The target was a glycosyltransferase from an unclassified Microcoleus.

Target sequence: MKEEQLQKVALTITHAGMNTTLESLSYGVPLVAIPVANDQPGIAARIAYTGVGEVVSLKELSVAKLRSTIETVLTQDSYKQRAIQMQGGSSSLMSLP

Starting nanobody, numbered sequentially along the chain: QVQLVESGGGLVQAGDSLRLSCAASGLTSSILSMGWFRQAPGREREFVASIRWSDGKTYGTDSVKGRFAISRDNAKNTMYLQMNSLKPEDTAVYYCAARELSGYYYVEEYWGQGTQVTVSS

Backbone model:
Amino acid sequence: MKEEQLQKVALTITHAGMNTTLESLSYGVPLVAIPVANDQPGIAARIAYTGVGEVVSLKELSVAKLRSTIETVLTQDSYKQRAIQMQGGSSSLMSLP
Amino acid sequence: QVQLVESGGGLVQAGDSLRLSCAASGLTSSILSMGWFRQAPGREREFVASIRWSDGKTYGTDSVKGRFAISRDNAKNTMYLQMNSLKPEDTAVYYCAARELSGYYYVEEYWGQGTQVTVSS
């Protein structure tokens, strides 16, 4: 999709790979993470800890759970505000406690 | 391309009512929600109310609960905001937004141009 469409993204749904996470944050876009394997659980934990998104584990994954999580992130402005804070410093996701 | 057109704003007195409308065109079956945001001069844009498109469940910020009601006409792809008991602090530009799933991994957000609501004391 074109760069114009990416600027209209309100939320990214991802497995919490590092590249996708950093790309979303570079546009100030909050996330819903569904970690599967590799480094994804660790990145997802950082997403939740920093407040830039929420996590849905595979064990809990359902249409209802995913939908409610998406709606939480979209309706609570704090996720967007924190994603904007991370926008200028993508490496700071890794440096946060 | 999604397009949103707001109407119904204006100048009213405290205690009055207004009904805002947001007509959407270009929406697909991927529509997730529509909602209202507002921005007063010198303040950040804030969430007012939203409606989940699949079942019509509504959400509203605490400052407008009991006074504002969001609703929809699903057949017309139109959302409404009934604003009762208006107060001067409700003065703002009101924006309609729509959120649509784009592909498998993104929620896209589309905005109207806004409609001014001014409440005089």

All structures and binding effects here were computed rather than measured, and would need testing at the bench.

With Y104R+Y105I, the binder was predicted to hold the target less tightly than the starting design, which remained the parent. In CDR3, Y104 had only grazed target I13, while Y105 had formed a backbone-to-backbone hydrogen bond with it. The variant could not be placed reliably on the target, and neither substitution could be blamed alone.

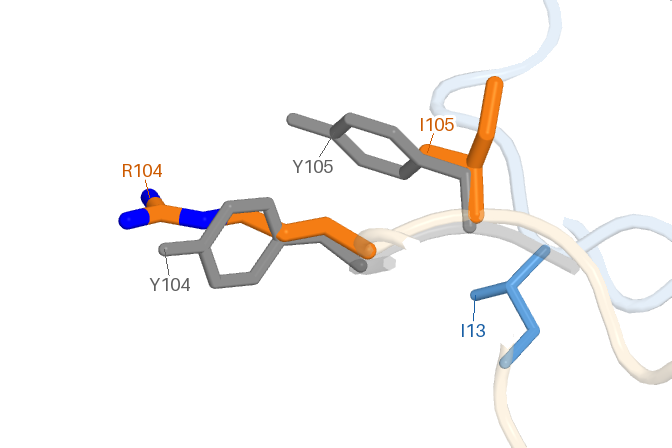
Y104R+Y105I beside target I13, with old side chains in gray, new ones in orange and target residues in blue. Each close-up shows one of several predicted models, with close polar atoms joined by dashes; the text goes by what most predictions agree on, which may be fewer bonds.

On the next prediction, L32Y+Y105G made binding stronger. In CDR1, L32 had merely brushed target R67, whereas the tyrosine lay against target helix residues I70, E71 and L74 and hydrogen-bonded to E71. Binder G105 kept the backbone bond to target I13, which needs no side chain. Either substitution could have supplied the gain, and both were carried forward.

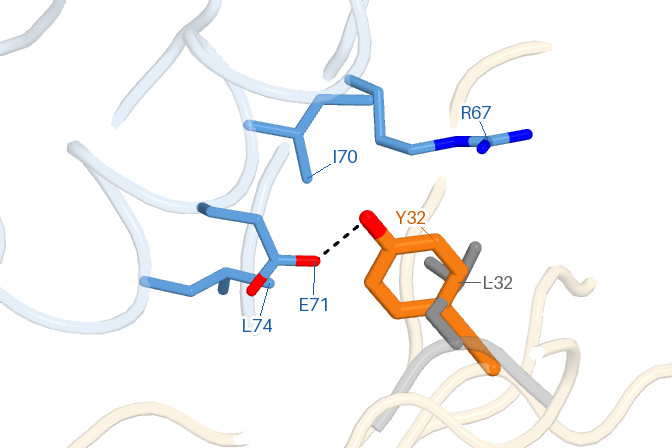
L32Y with target R67, I70, E71 and L74.

S50N+E108I gave a binder expected to be about on par with the parent. Two marginal contacts became closer, with N50 against target T75 and I108 against target V9, but binder Y32 and R99 both lost their packing on target L74. The gains and losses may have cancelled, and the parent was kept.

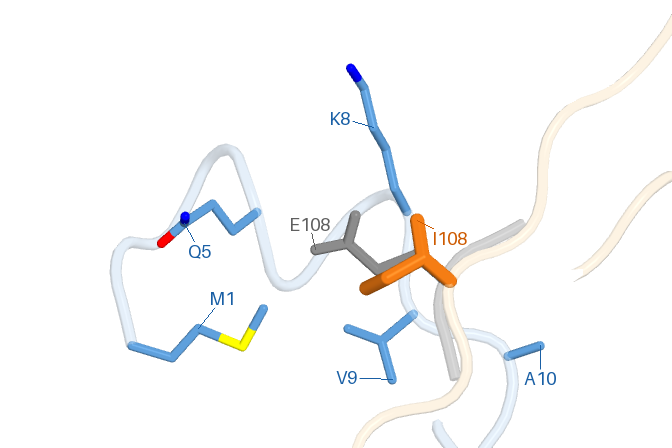
E108I with target M1, Q5, K8, V9 and A10.

R99L appeared highly detrimental to modelled binding. The CDR3 arginine had rested against target L74, and with leucine no dependable complex emerged. Leucine would seem a natural partner for another leucine, so the arginine's reach or polar tip probably mattered.

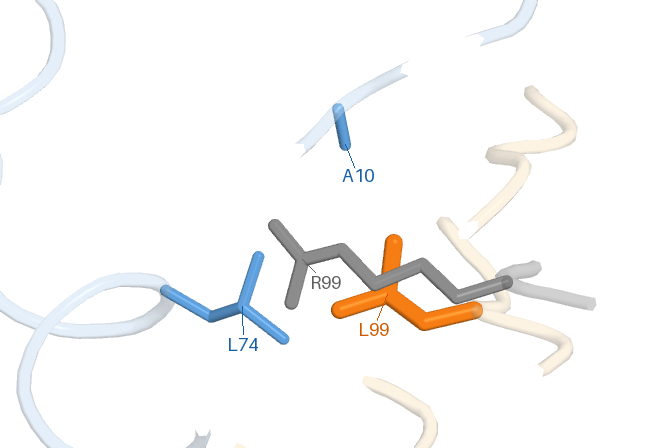
R99L with target A10 and L74.

Predicted affinity for R99K+G105Y fell far below the parent's. Binder R99 had contacted target L74 and G105 had bonded to target I13, but the variant's placement was uncertain. Keeping the positive charge at 99 was not enough here, although the restored tyrosine could also have been responsible.

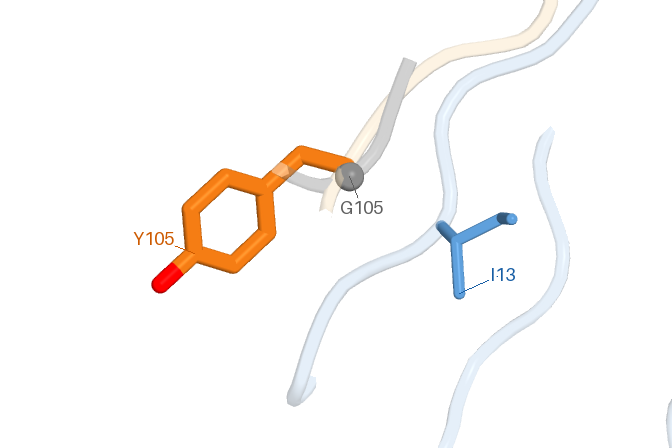
G105Y beside target I13.

Against the parent, R99D+Y104R was computed to bind much more weakly, with no well-defined binding mode. Binder Y104 had lacked a steady contact, so suspicion fell more on position 99, where a short acid replaced the long side chain next to target L74. That would fit R99L, though this pair could not establish it.

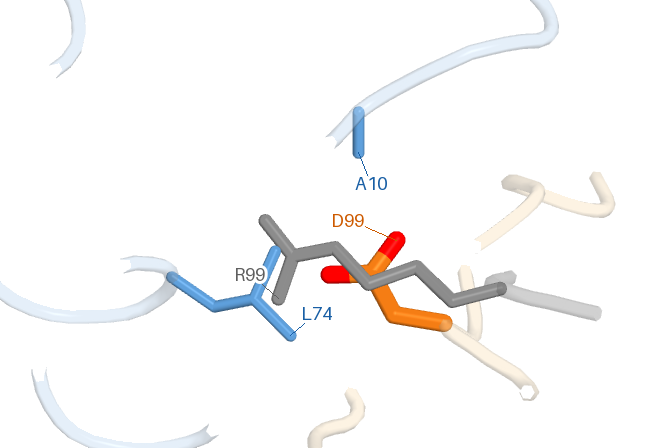
R99D with target A10 and L74.

With Y106P, the binder was expected to bind far less tightly. The CDR3 tyrosine had leaned on target M1, V9 and T12, and the variant had no trustworthy pose. Proline removes both the aromatic ring and the backbone NH, and may have distorted the stretch running along the target's strand.

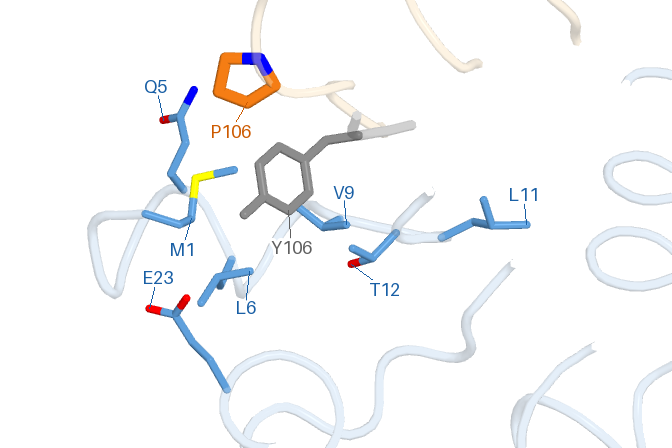
Y106P laid onto the parent's pose, with target M1, Q5, L6, V9, L11, T12 and E23.

According to the prediction, Y106E also made binding much weaker and left the complex unresolved. Glutamate keeps an ordinary backbone, so proline's geometry was not the only way to fail here. A charged group was probably a poor substitute for a ring lying over target M1, V9 and T12.

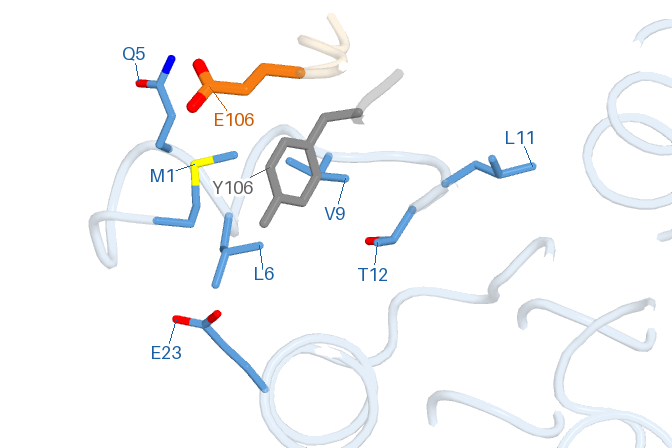
Y106E laid onto the parent's pose, with target M1, Q5, L6, V9, L11, T12 and E23.

S50R+Y104F was modelled as a much poorer binder than the parent. In CDR2, S50 had just reached target T75, while binder Y104 had no stable partner. Arginine may have been too large or too charged for a site that had tolerated asparagine, but there was no reliable structure to check, and Y104F could not be excluded.

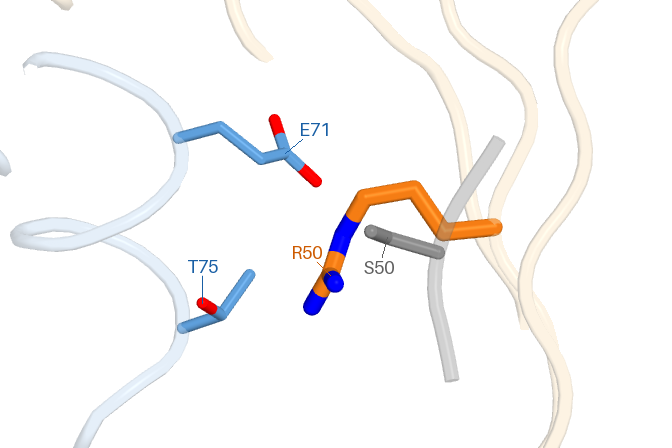
S50R with target E71 and T75.

Y104V+E109F looked severely damaging to predicted binding. Binder E109 had hydrogen-bonded backbone to backbone with target K8 and sat against target A10. The variant did not dock convincingly, so the contacts could not explain which substitution hurt.

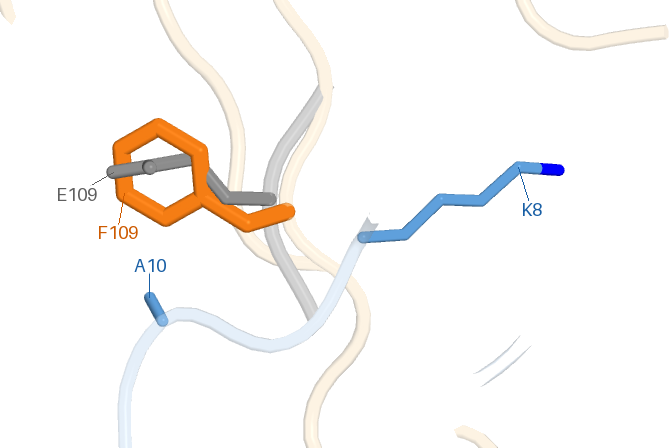
E109F laid onto the parent's pose, with target K8 and A10.

Computed affinity for Y106I declined from the parent's. Isoleucine kept the contact with target V9 but lost those with M1 and T12. The penalty was milder than with proline or glutamate, suggesting that a smaller hydrophobic side chain did part of the ring's job. The parent still carried only L32Y+Y105G.

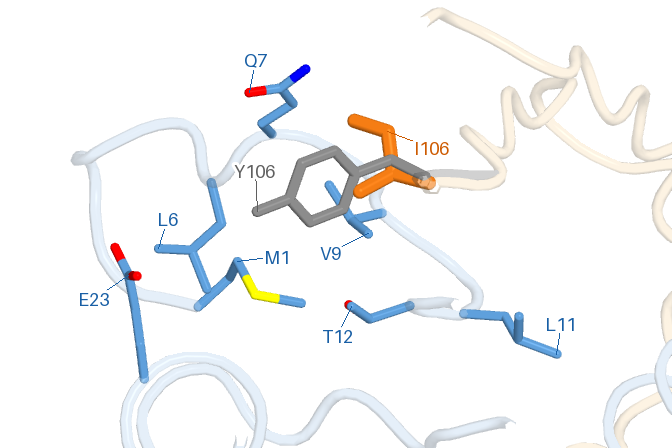
Y106I with target M1, L6, Q7, V9, L11, T12 and E23.

Compared with the parent, V107A was predicted to bind far more strongly. The backbone bonds to target strand residues A10 and L11 survived, while the side chain's packing moved from target L11 to L74. Binder S33 also gained contact with target L74 and T75, including a hydrogen bond to T75. The smaller residue plausibly let CDR1 settle closer to the helix. This variant became the parent.

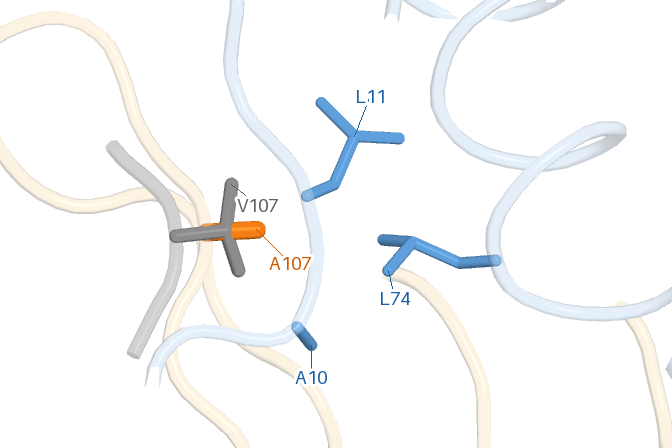
V107A with target A10, L11 and L74.

With I31Y+Y32A, the modelled binder held the target much less tightly. Binder I31's backbone hydrogen bond to target R67 gave way to packing by the new tyrosine. A32 hardly reached target E71, where Y32 had covered R67, I70 and E71. A new bond from binder S33 to the backbone of target L74 apparently could not compensate.

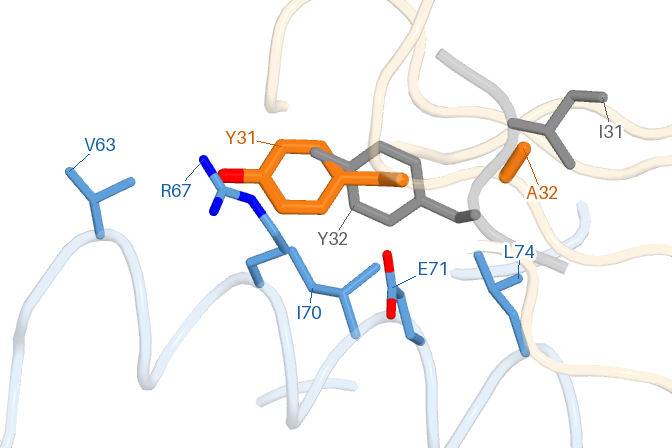
I31Y+Y32A with target V63, R67, I70, E71 and L74.

By the calculation, R52Y made binding far weaker and left no credible pose. The CDR2 arginine had lain across target E71 and T75 and hydrogen-bonded to T72. Tyrosine probably could not reproduce its flexible reach, and it also removed a positive charge beside the target's glutamate.

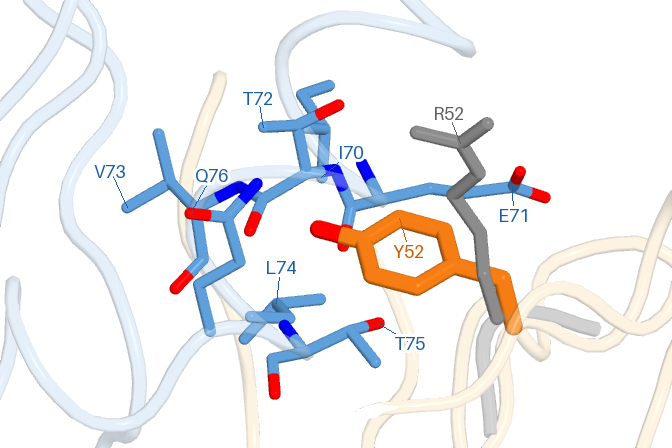
R52Y laid onto the parent's pose, with target I70 through Q76.

Y32H was expected to be a far poorer binder than the parent. The tyrosine had spanned target R67, I70 and E71, whereas the histidine variant could not be positioned with confidence. A smaller, more polar ring may have offered too little nonpolar surface to this helix.

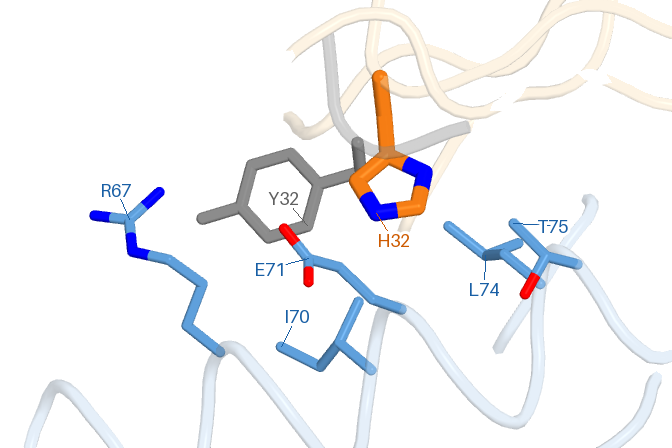
Y32H with target R67, I70, E71, L74 and T75.

L101A+G105Y appeared very harmful to computed binding. Binder L101 had lightly touched target I13 and I70, and alanine held no steady contact. The binder adopted a different pose, with Y105 against target Q85 in place of glycine's backbone bond to I13. Restoring this tyrosine had again accompanied a large loss, though never as a lone substitution.

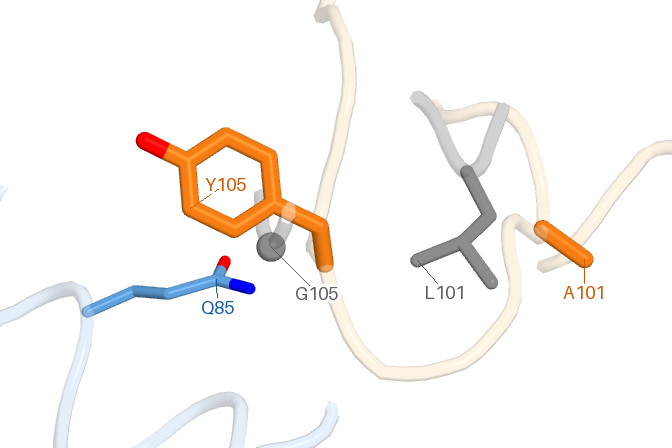
L101A+G105Y with target Q85, the old binder laid onto the new pose.

Predicted affinity for Y32L+E108V improved over the parent's. The restored L32 nestled against target R67, E71 and L74, while V108, like the glutamate before it, only skimmed the target around K8 and A10. Binder S54 gained a backbone hydrogen bond to target E71, and S33 lost its packing on target T75. The credit could not be divided, but tyrosine at 32 was evidently dispensable. Both substitutions were kept.

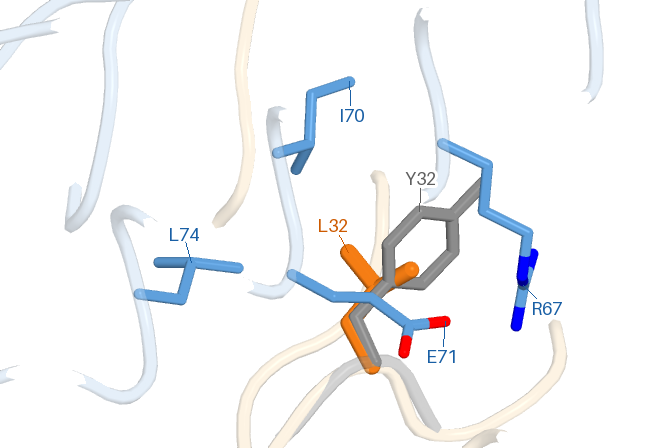
Y32L with target R67, I70, E71 and L74.

Relative to that new parent, S30G+A107F was computed to be much weaker, with no reliable placement. Binder S30 had hydrogen-bonded to target R67, and A107 had paired with the target's strand while touching L74. Crowding by phenylalanine would fit the benefit of V107A, although losing the serine could have contributed.

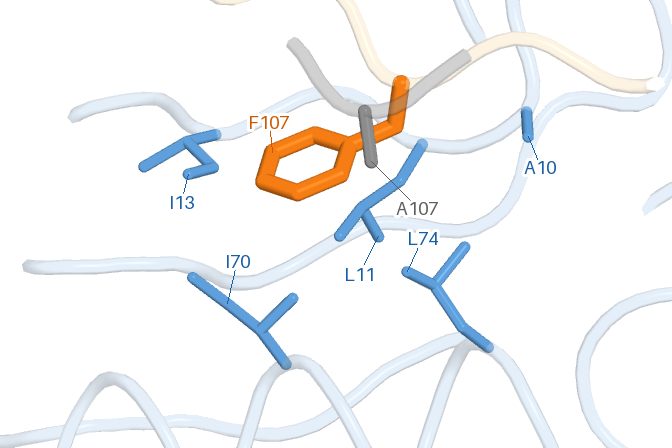
A107F with target A10, L11, I13, I70 and L74.

With I31F+S54N, the binder was predicted to bind far less well. The pose shifted: F31 lost the backbone bond to target R67, and N54 lay against R67 instead of hydrogen-bonding to target E71. Binder S30 also let go of R67, and L32 and S33 came off target L74. A new contact between framework F47 and target T75 seemed little compensation.

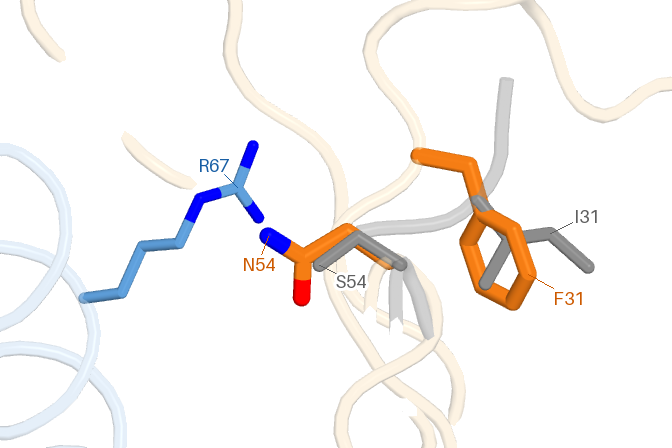
I31F+S54N with target R67, the old binder laid onto the new pose.

The best design overall was the Y32L+E108V variant, predicted to bind far better than the start. With position 32 back to leucine, its net substitutions were Y105G+V107A+E108V.

Final sequence: QVQLVESGGGLVQAGDSLRLSCAASGLTSSILSMGWFRQAPGREREFVASIRWSDGKTYGTDSVKGRFAISRDNAKNTMYLQMNSLKPEDTAVYYCAARELSGYGYAVEYWGQGTQVTVSS

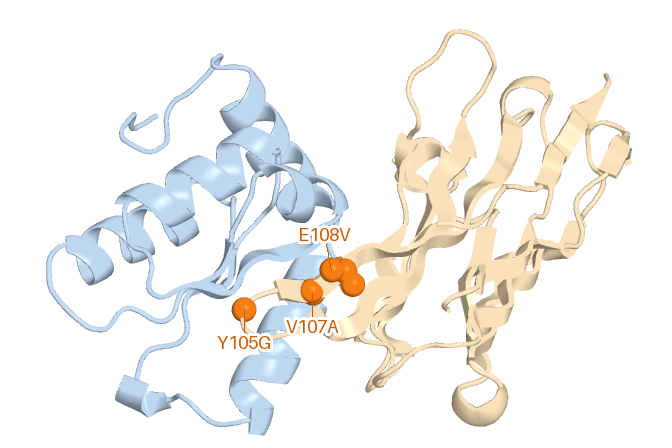
The final complex, with the target in pale blue, the binder in pale orange and side chains that differ from the start as orange spheres.

The predictions favored a binder that paired its CDR3 backbone with the target's strand while covering the neighboring helix. Binder G105 bonded to target I13, and A107 to target A10 and L11. Small residues suited both positions, with direct evidence for alanine at 107 and only paired substitutions supporting glycine at 105. Between them, 106 did best with a broad aromatic side chain over target V9 and T12. Valine at 108 was compatible, but its own contribution remained unclear.

On the helix, the predictions favored leucine or tyrosine at binder position 32, arginine at 52 against target E71, T72 and T75, and arginine at 99, which in the final model both touched target L74 and hydrogen-bonded to its backbone. Binder serines 30, 33, 50 and 54 supplied hydrogen bonds to target R67, E71 and T75, supported by the I31 backbone at R67 and by Y59 at target Q76.

The clearest things to avoid were replacing either arginine, histidine at 32, and proline or glutamate at 106. Bulky residues at 31, 50, 105 and 107 also accompanied large predicted losses, though each came with another substitution.